Side-chain changes in a nanobody designed against a LuxR family regulator

The target is a LuxR family transcriptional regulator from Cyanophyceae.

Target sequence: MISITNTLPTTAVESPELNNANFKIKQLDFLQKVIEGLQDGILILTEIGEIVHANASAKSICSQISQGISQANFVPPVIWHHCKSLIDWSLFPNQHIILSDEIVLNKLNIFRLRVRWLDVDTLQRPCLLVTIENKCETLKNVAIAEVKKYDLTPREAEIWLLYRFNYSYKEIALQLYISLNTVKKHMKNIHAKRQANLHSEN

Starting nanobody, numbered sequentially rather than by an antibody scheme: QVQLQESGGGLVQAGGSLRLSCAGSGRFSDLNDNAWFRQAPGKEREFVSSIDTGYGIIVYRDSVKGRFTIARDNAANAVYLQMNSLKPEDTAVYYCAAKRSYSKEKYWGQGTQVTVSS

Predicted structure:
Amino acid sequence: MISITNTLPTTAVESPELNNANFKIKQLDFLQKVIEGLQDGILILTEIGEIVHANASAKSICSQISQGISQANFVPPVIWHHCKSLIDWSLFPNQHIILSDEIVLNKLNIFRLRVRWLDVDTLQRPCLLVTIENKCETLKNVAIAEVKKYDLTPREAEIWLLYRFNYSYKEIALQLYISLNTVKKHMKNIHAKRQANLHSEN
Amino acid sequence: QVQLQESGGGLVQAGGSLRLSCAGSGRFSDLNDNAWFRQAPGKEREFVSSIDTGYGIIVYRDSVKGRFTIARDNAANAVYLQMNSLKPEDTAVYYCAAKRSYSKEKYWGQGTQVTVSS
């Protein structure tokens, strides 16, 4: 039953092990793209704080927390200190313990950290899984949808976002480096566009 | 040379509140990382919350986040755990612990019983 035909190029090309390897490579690429597309930040860290993996959202959040100052292979210190608390207070690695806290950057960015142990066979040591949720993301998404719905200009969109997050006109002016009168003018235009939109939704 | 003593435990109805206190003596002022653990009968001792005053970091077990608040009073050499919206599942002996930041050496109290009745 073993035959020289097992060495044929066609048999080698159609080998189940080769086809399974190609399928697994496609699956891994798809799963990585899904992880990259998540709103929540995903970080996998070593026990010394080196980044094993960070999705796009995590990279963006870490950059915001560091104010653009980043060490490419290491997590921002404020995140690391939360992870270190899990490490230091673990009496035994307990993969069911999830520690959480909040990092408040501003009214638009309130991050909920969740930290837990993660066992990754290929690393031969336990890792930390950190998930980072922006608690403000739902309201941001609503505000972004309103920008499109009301056909707001880019400047109106910036003002509207801050207004929806309860910034005063004075605070908006300070944040955007514009006058209070300019904010008032833009808000007047925004409300006019909003009212026109409400009338058309009969 | 540190001694820790918990107090404030007791019996409380579900939905109620308790405040636990942990008094530290000796070189307690050197121990800037403090935690509360709890242990129900037949279960492993589990982390509840910690406060590291050296780095300003407060951490909670996810199941108690929003219900429990940890605080440290350096002048009183004390750590507190305010427990609100208590559930029968919170019934346990609560232990205070202290250490230096990033140290492995931990000091433990003797525990105080918290019982939450339904």
């Amino acid at each position: 039953m073993i035959s020289i035909t097992n060495t044929l190029p066609t048999t080698a090309v159609e080998s189940p092990e080769l086809n399974n390897a190609n399928f697994k490579i496609k699956q891994l690429d798809f799963l990585q793209k899904v992880i990259e597309g998540l709103q929540d930040g995903i970080l996998i860290l070593t026990e010394i704080g080196e980044i094993v993996h960070a999705n796009a959202s995590a990279k963006s959040i870490c950059s915001q927390i560091s104010q653009g100052i980043s060490q490419a292979n290491f997590v921002p210190p404020v995140i690391w200190h939360h992870c270190k608390s899990l490490i230091d207070w673990s009496l035994f690695p307990n993969q069911h313990i999830i520690l959480s806290d909040e990092i408040v950057l501003n009214k638009l960015n309130i991050f909920r950290l969740r930290v837990r142990w993660l066992d990754v066979d290929t690393l031969q040591r336990p890792c930390l899984l950190v998930t980072i949720e922006n608690k403000c993301e739902t309201l941001k998404n609503v505000a972004i949808a309103e920008v499109k719905k009301y056909d707001l200009t880019p400047r109106e969109a910036e003002i509207w976002l801050l207004y929806r997050f309860n910034y005063s006109y004075k605070e908006i002016a300070l944040q955007l480096y514009i006058s209070l009168n300019t904010v008032k003018k833009h808000m007047k235009n925004i409300h006019a566009k909003r009212q026109a939109n409400l009338h058309s939704e009969n | 040379q540190v001694q820790l003593q918990e107090s404030g435990g007791g019996l409380v109805q579900a939905g109620g509140s308790l405040r636990l206190s942990c008094a530290g003596s000796g070189r307690f002022s050197d121990l800037n990382d403090n935690a509360w653990f709890r242990q129900a009968p037949g279960k492993e001792r589990e982390f509840v919350s910690s406060i590291d005053t050296g780095y300003g970091i407060i951490v909670y077990r996810d199941s108690v986040k929003g219900r429990f608040t940890i605080a440290r009073d350096n002048a009183a050499n004390a750590v507190y755990l305010q427990m609100n919206s208590l559930k029968p599942e919170d019934t346990a002996v609560y232990y205070c612990a202290a250490k230096r930041s990033y140290s492995k050496e931990k000091y433990w109290g003797q525990g105080t019983q918290v019982t939450v009745s339904s």

All structures and binding outcomes are computed predictions, with no measurement behind them.

(1) Together, D33Y, A98V and K106W are predicted to be very harmful relative to the starting design, which remains the reference. There, binder Asp33 hydrogen-bonds to target Trp89, binder Lys106 hydrogen-bonds to the backbone of target Asp88, and both lie against the tryptophan, which binder Ala98 only grazes. The variant cannot be placed reliably. Two new aromatic rings may crowd this site, but no single change can be blamed.

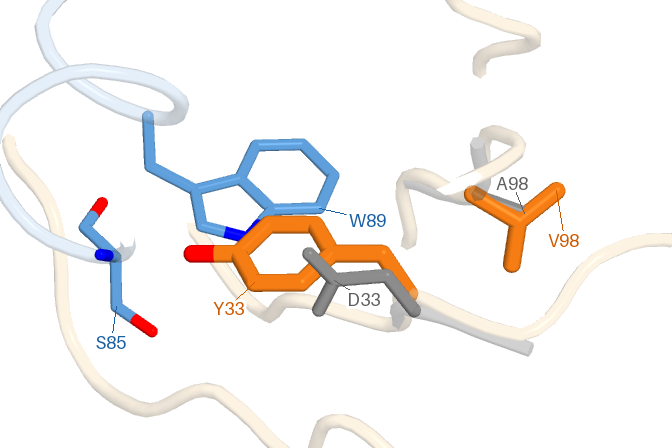
D33Y and A98V overlaid on the reference pose, with old side chains gray, new ones orange, and target Ser85 and Trp89 blue. The close-ups each come from a single predicted structure, whose polar contacts are dashed; only those that persist from model to model count as bonds in the text.

(2) I58R, in CDR2, is predicted to be helpful, and this design becomes the reference. Isoleucine and arginine both merely brush target His82 and Asp101, so the contacts do not explain the gain. A positive charge near the aspartate may contribute.

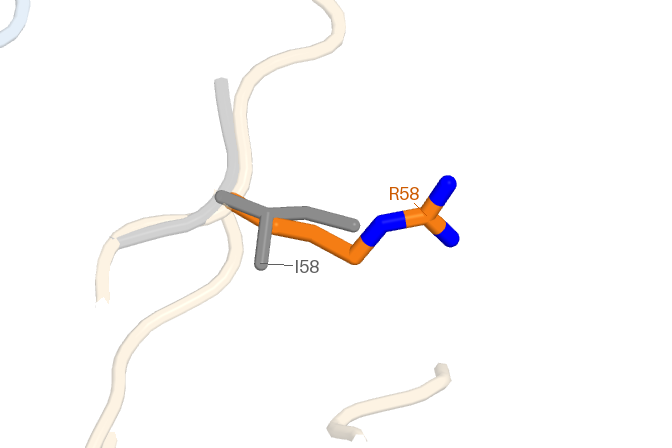
I58R, with no target residue near enough to draw.

(3) The CDR2 combination S50I, R58H and V59N is predicted to be harmful and is dropped. Binder Ile50 meets target Trp89 as the serine does, but binder His58 has no stable partner. Polar Asn59 gives up the valine's packing against target His82, Ser85 and Leu99. Binder Phe47 also separates from target Trp89 and Leu99, and binder Tyr60 loses its backbone hydrogen bond to target Ser100, suggesting a wider loosening.

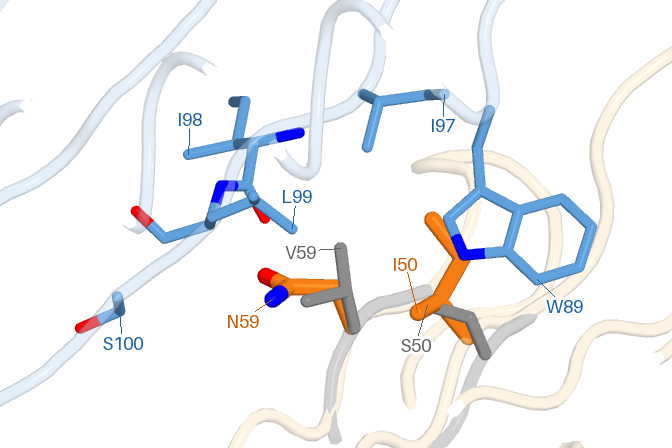
V59N and S50I near target Trp89 and Ile97 to Ser100, with the old binder overlaid on the new pose.

(4) In CDR3, S103Y is predicted to be very harmful. Binder Ser103 has no lasting contact with the target, and the variant has no dependable binding mode, so the contacts leave the loss unexplained.

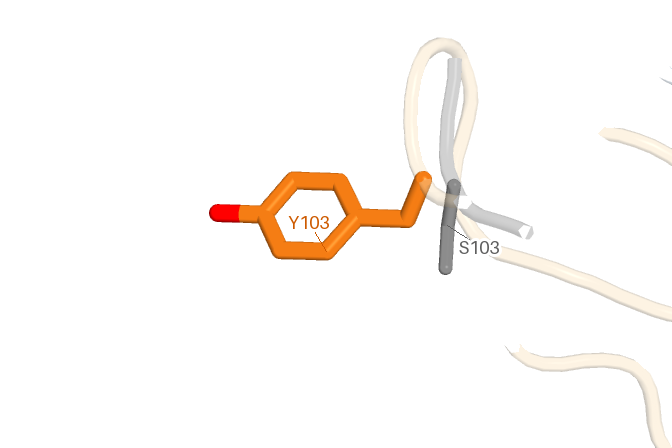
S103Y, with no target residue within drawing distance.

(5) The CDR2 change I57V is predicted to be harmless, leaving the design about level with the reference, which is retained. Valine rests against target His81 and His82 just as isoleucine does, so the extra carbon appears dispensable.

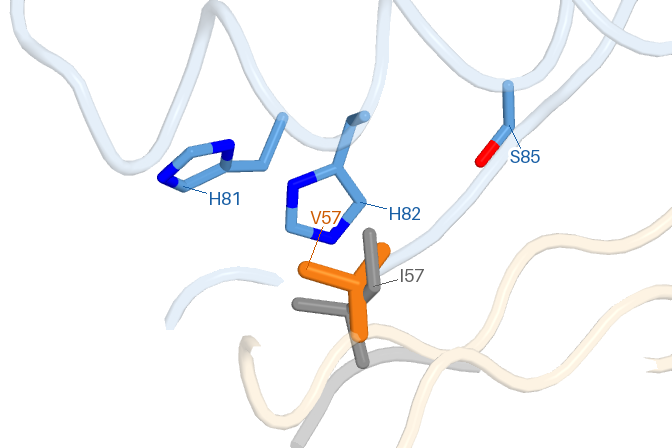
I57V beside target His81, His82 and Ser85.

(6) K99F, in CDR3, is predicted to be strongly harmful. Binder Lys99 forms a salt bridge with target Asp88 and lies against both it and Trp89. Phenylalanine cannot supply the charge, which may be why the variant has no reliable placement.

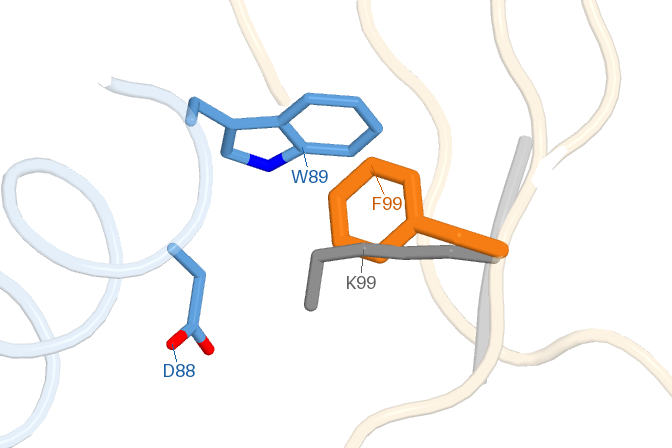
K99F overlaid on the reference pose, with target Asp88 and Trp89.

(7) The CDR3 change Y102L is predicted to be very harmful. Binder Tyr102 hydrogen-bonds to target His81 and leans on target Lys84, whereas the leucine design yields no trustworthy complex. A purely nonpolar side chain may suit these polar surroundings poorly.

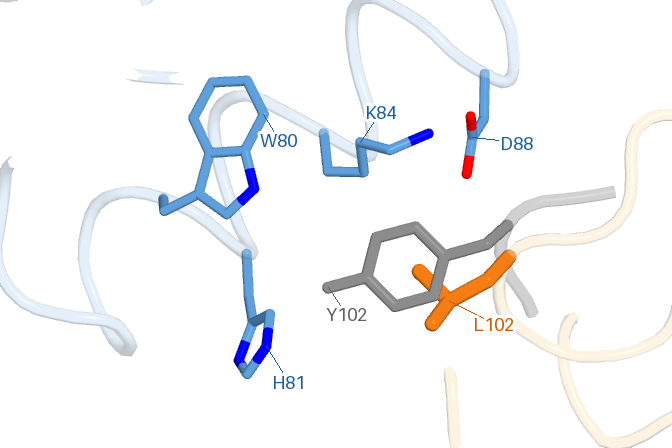
Y102L near target Trp80, His81, Lys84 and Asp88.

(8) K99R is predicted to be severely harmful. Arginine retains the charge that pairs binder Lys99 with target Asp88, yet the binding mode becomes uncertain. Taken with K99F, this suggests that the space beside target Asp88 and Trp89 requires lysine's slender shape, and that charge alone is insufficient.

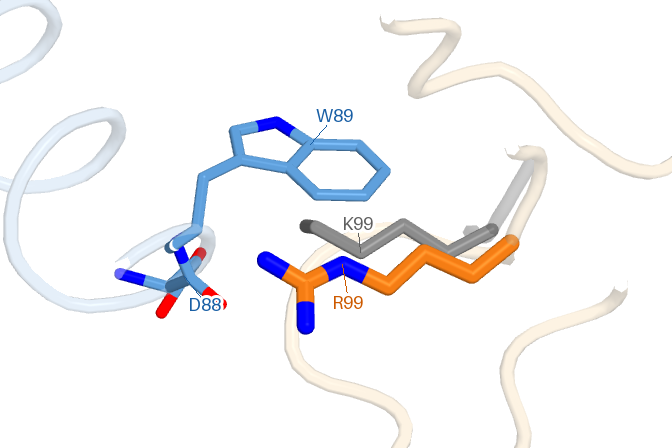
K99R superimposed on the reference pose, beside target Asp88 and Trp89.

(9) In CDR1, A35L is predicted to be very harmful. The methyl group of binder Ala35 sits directly against target Trp89. The variant cannot be positioned with confidence, plausibly because leucine takes up room that the indole ring needs.

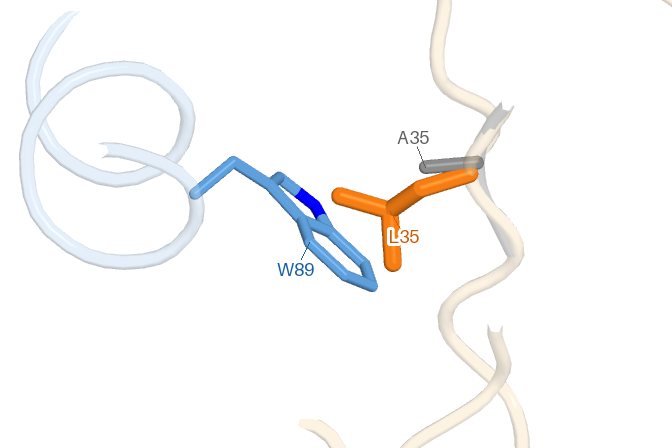
A35L overlaid on the reference pose, with target Trp89.

(10) Combining A35W, I57H and V59Q is predicted to be strongly harmful. In the reference, binder Ala35 meets target Trp89, while binder Ile57 and Val59 together cover target His81, His82, Ser85 and Leu99. No credible complex emerges for the variant. Crowding at position 35 would agree with A35L, although the two polar replacements may also contribute.

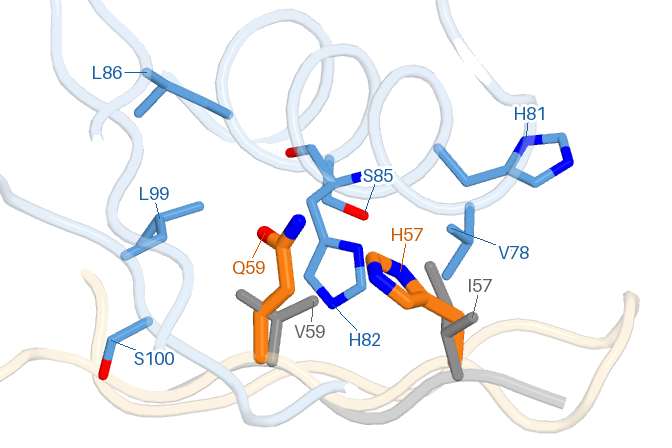
V59Q and I57H overlaid on the reference pose, with target residues including His81, His82, Ser85 and Leu99.

(11) Y102D is predicted to be helpful and joins I58R in the reference. The tyrosine's contacts with target His81 and Lys84 disappear, and the aspartate makes no persistent contact in this model. The old interactions thus appear dispensable, and direct contacts do not account for the gain. Longer-range attraction to target Lys84 is one possibility.

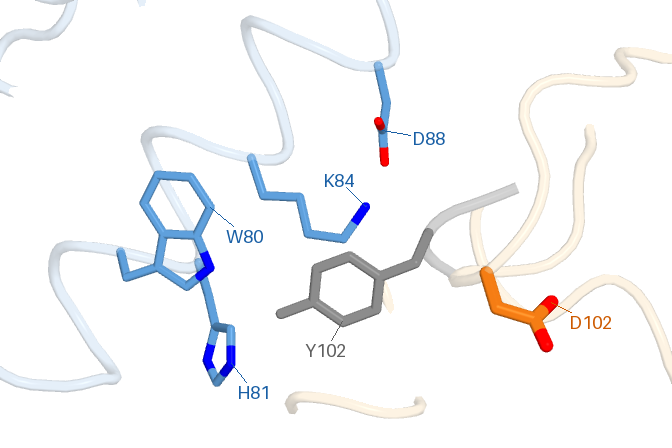
Y102D near target Trp80, His81, Lys84 and Asp88.

(12) At the base of CDR3, A97M is predicted to be very harmful. Binder Ala97, like Ala35, lines the space around target Trp89. The variant has no well-defined placement, probably because the longer methionine intrudes on that space.

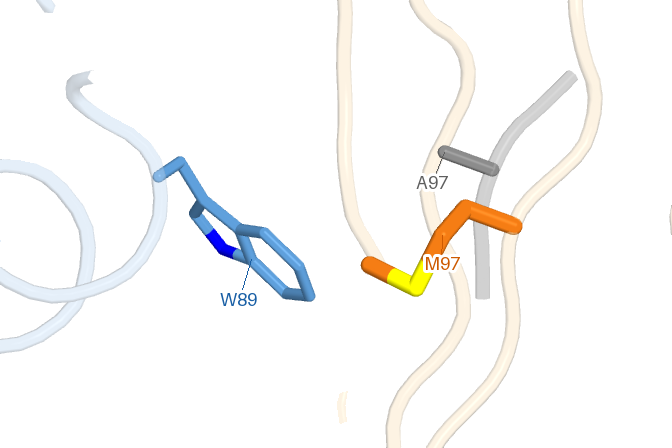
A97M beside target Trp89.

(13) The set D33E, S50R and V59G is predicted to be strongly harmful. Binder Glu33 keeps the hydrogen bond to target Trp89 but no longer packs against it, and binder Gly59 lacks the side chain that meets target His82 and Leu99. Binder Arg50 preserves contact with target Trp89 and adds packing and a hydrogen bond to target Ser85, while binder Lys65 reaches target Ser100. The lost packing may outweigh these additions, though the individual effects are not separated.

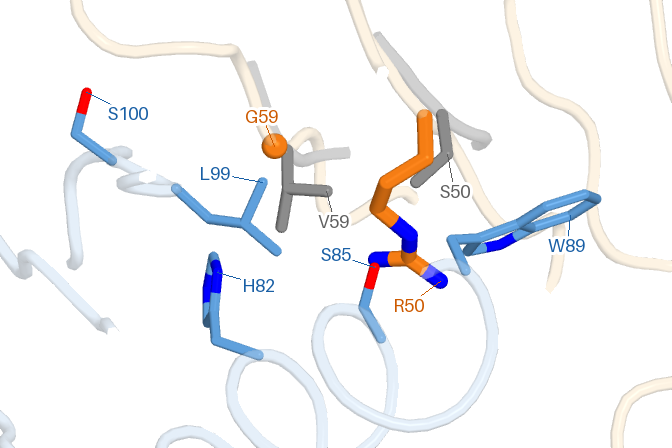
S50R and V59G with target His82, Ser85, Trp89, Leu99 and Ser100.

(14) Jointly, Y55L, I57V and S101T are predicted to be helpful, and all three enter the reference. In CDR2, Leu55 still meets target His81 and Val57 still meets target His81 and His82. In CDR3, Thr101 loses the serine's glancing contact with target Lys84 and Asp88. Larger differences arise in the framework: binder Arg45 gains a backbone hydrogen bond with target Asn94, and binder Phe47 exchanges target Leu99 for His96 and Ile98. Binder Tyr60 and Asp62 lose their backbone bonds to target Ser100 and Ile98, respectively. The gain may reflect this resettling along the target strand, but cannot be assigned to one change.

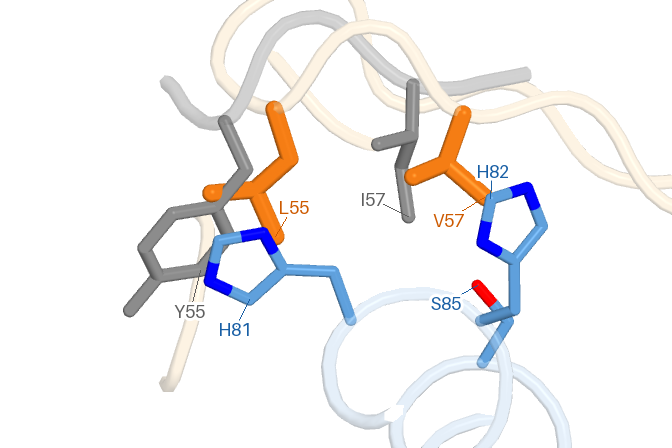
I57V and Y55L beside target His81, His82 and Ser85.

(15) D102G is predicted to be very harmful and is not kept. In the current reference, binder Asp102 forms a salt bridge with target Lys84, despite lying near the like-charged target Asp88; glycine only skims both. Binder Asp33 also loses its hold on target Trp89, and binder Arg45 its bond to target Asn94. Renewed contacts with target Leu99 and Ser100 do not compensate. The missing charge or a more flexible CDR3 may be responsible.

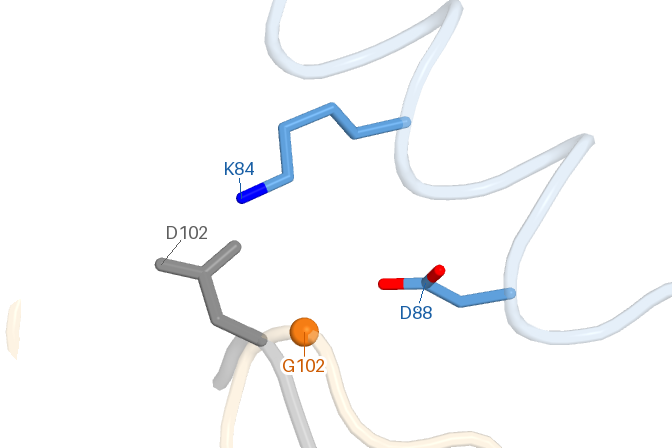
D102G with target Lys84 and Asp88.

The best design overall is design 14, which carries Y55L, I57V, I58R, S101T and Y102D. It is predicted to be far better than the start, and its interface is modelled with confidence.

Final sequence: QVQLQESGGGLVQAGGSLRLSCAGSGRFSDLNDNAWFRQAPGKEREFVSSIDTGLGVRVYRDSVKGRFTIARDNAANAVYLQMNSLKPEDTAVYYCAAKRTDSKEKYWGQGTQVTVSS

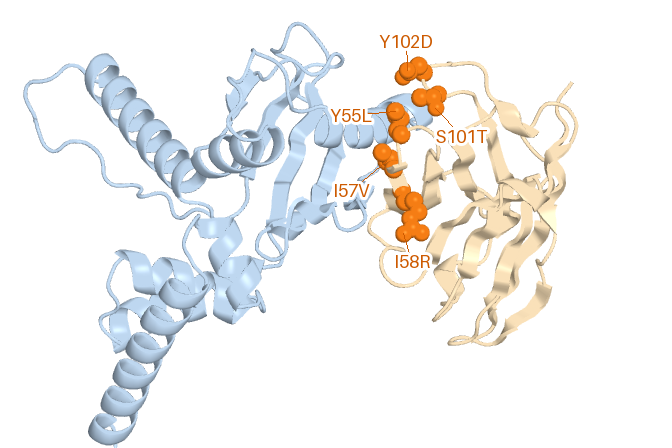
The final complex, with the target pale blue, the binder pale orange and side chains that differ from the start as orange spheres.

The predictions favor a binder that leaves room for target Trp89, surrounding it with Asp33, Ala35, Phe37, Phe47, Ser50, Ala97, Lys99 and Lys106. Positions 35 and 97 fare best as alanine, and position 99 as lysine, paired with target Asp88. Alongside, binder Phe37, Arg45 and Trp108 hold target Leu91, although these positions are not varied.

Over target His81 and His82, the models favor modest aliphatic side chains at binder positions 55, 57 and 59. Arginine is preferred at 58, where it ultimately joins binder Lys65 in salt bridges to target Asp101, and aspartate at 102, facing target Lys84. In the final model, binder Tyr60 and Asp62 pair through their backbones with target Leu99 and Ile97, and Asp62 also bridges to target Arg114.

The predictions disfavor added bulk around target Trp89, even arginine in place of binder Lys99, as well as leucine or glycine at binder position 102 and tyrosine at 103. Every design that replaces binder Val59 also fares worse, though always in combination with other changes.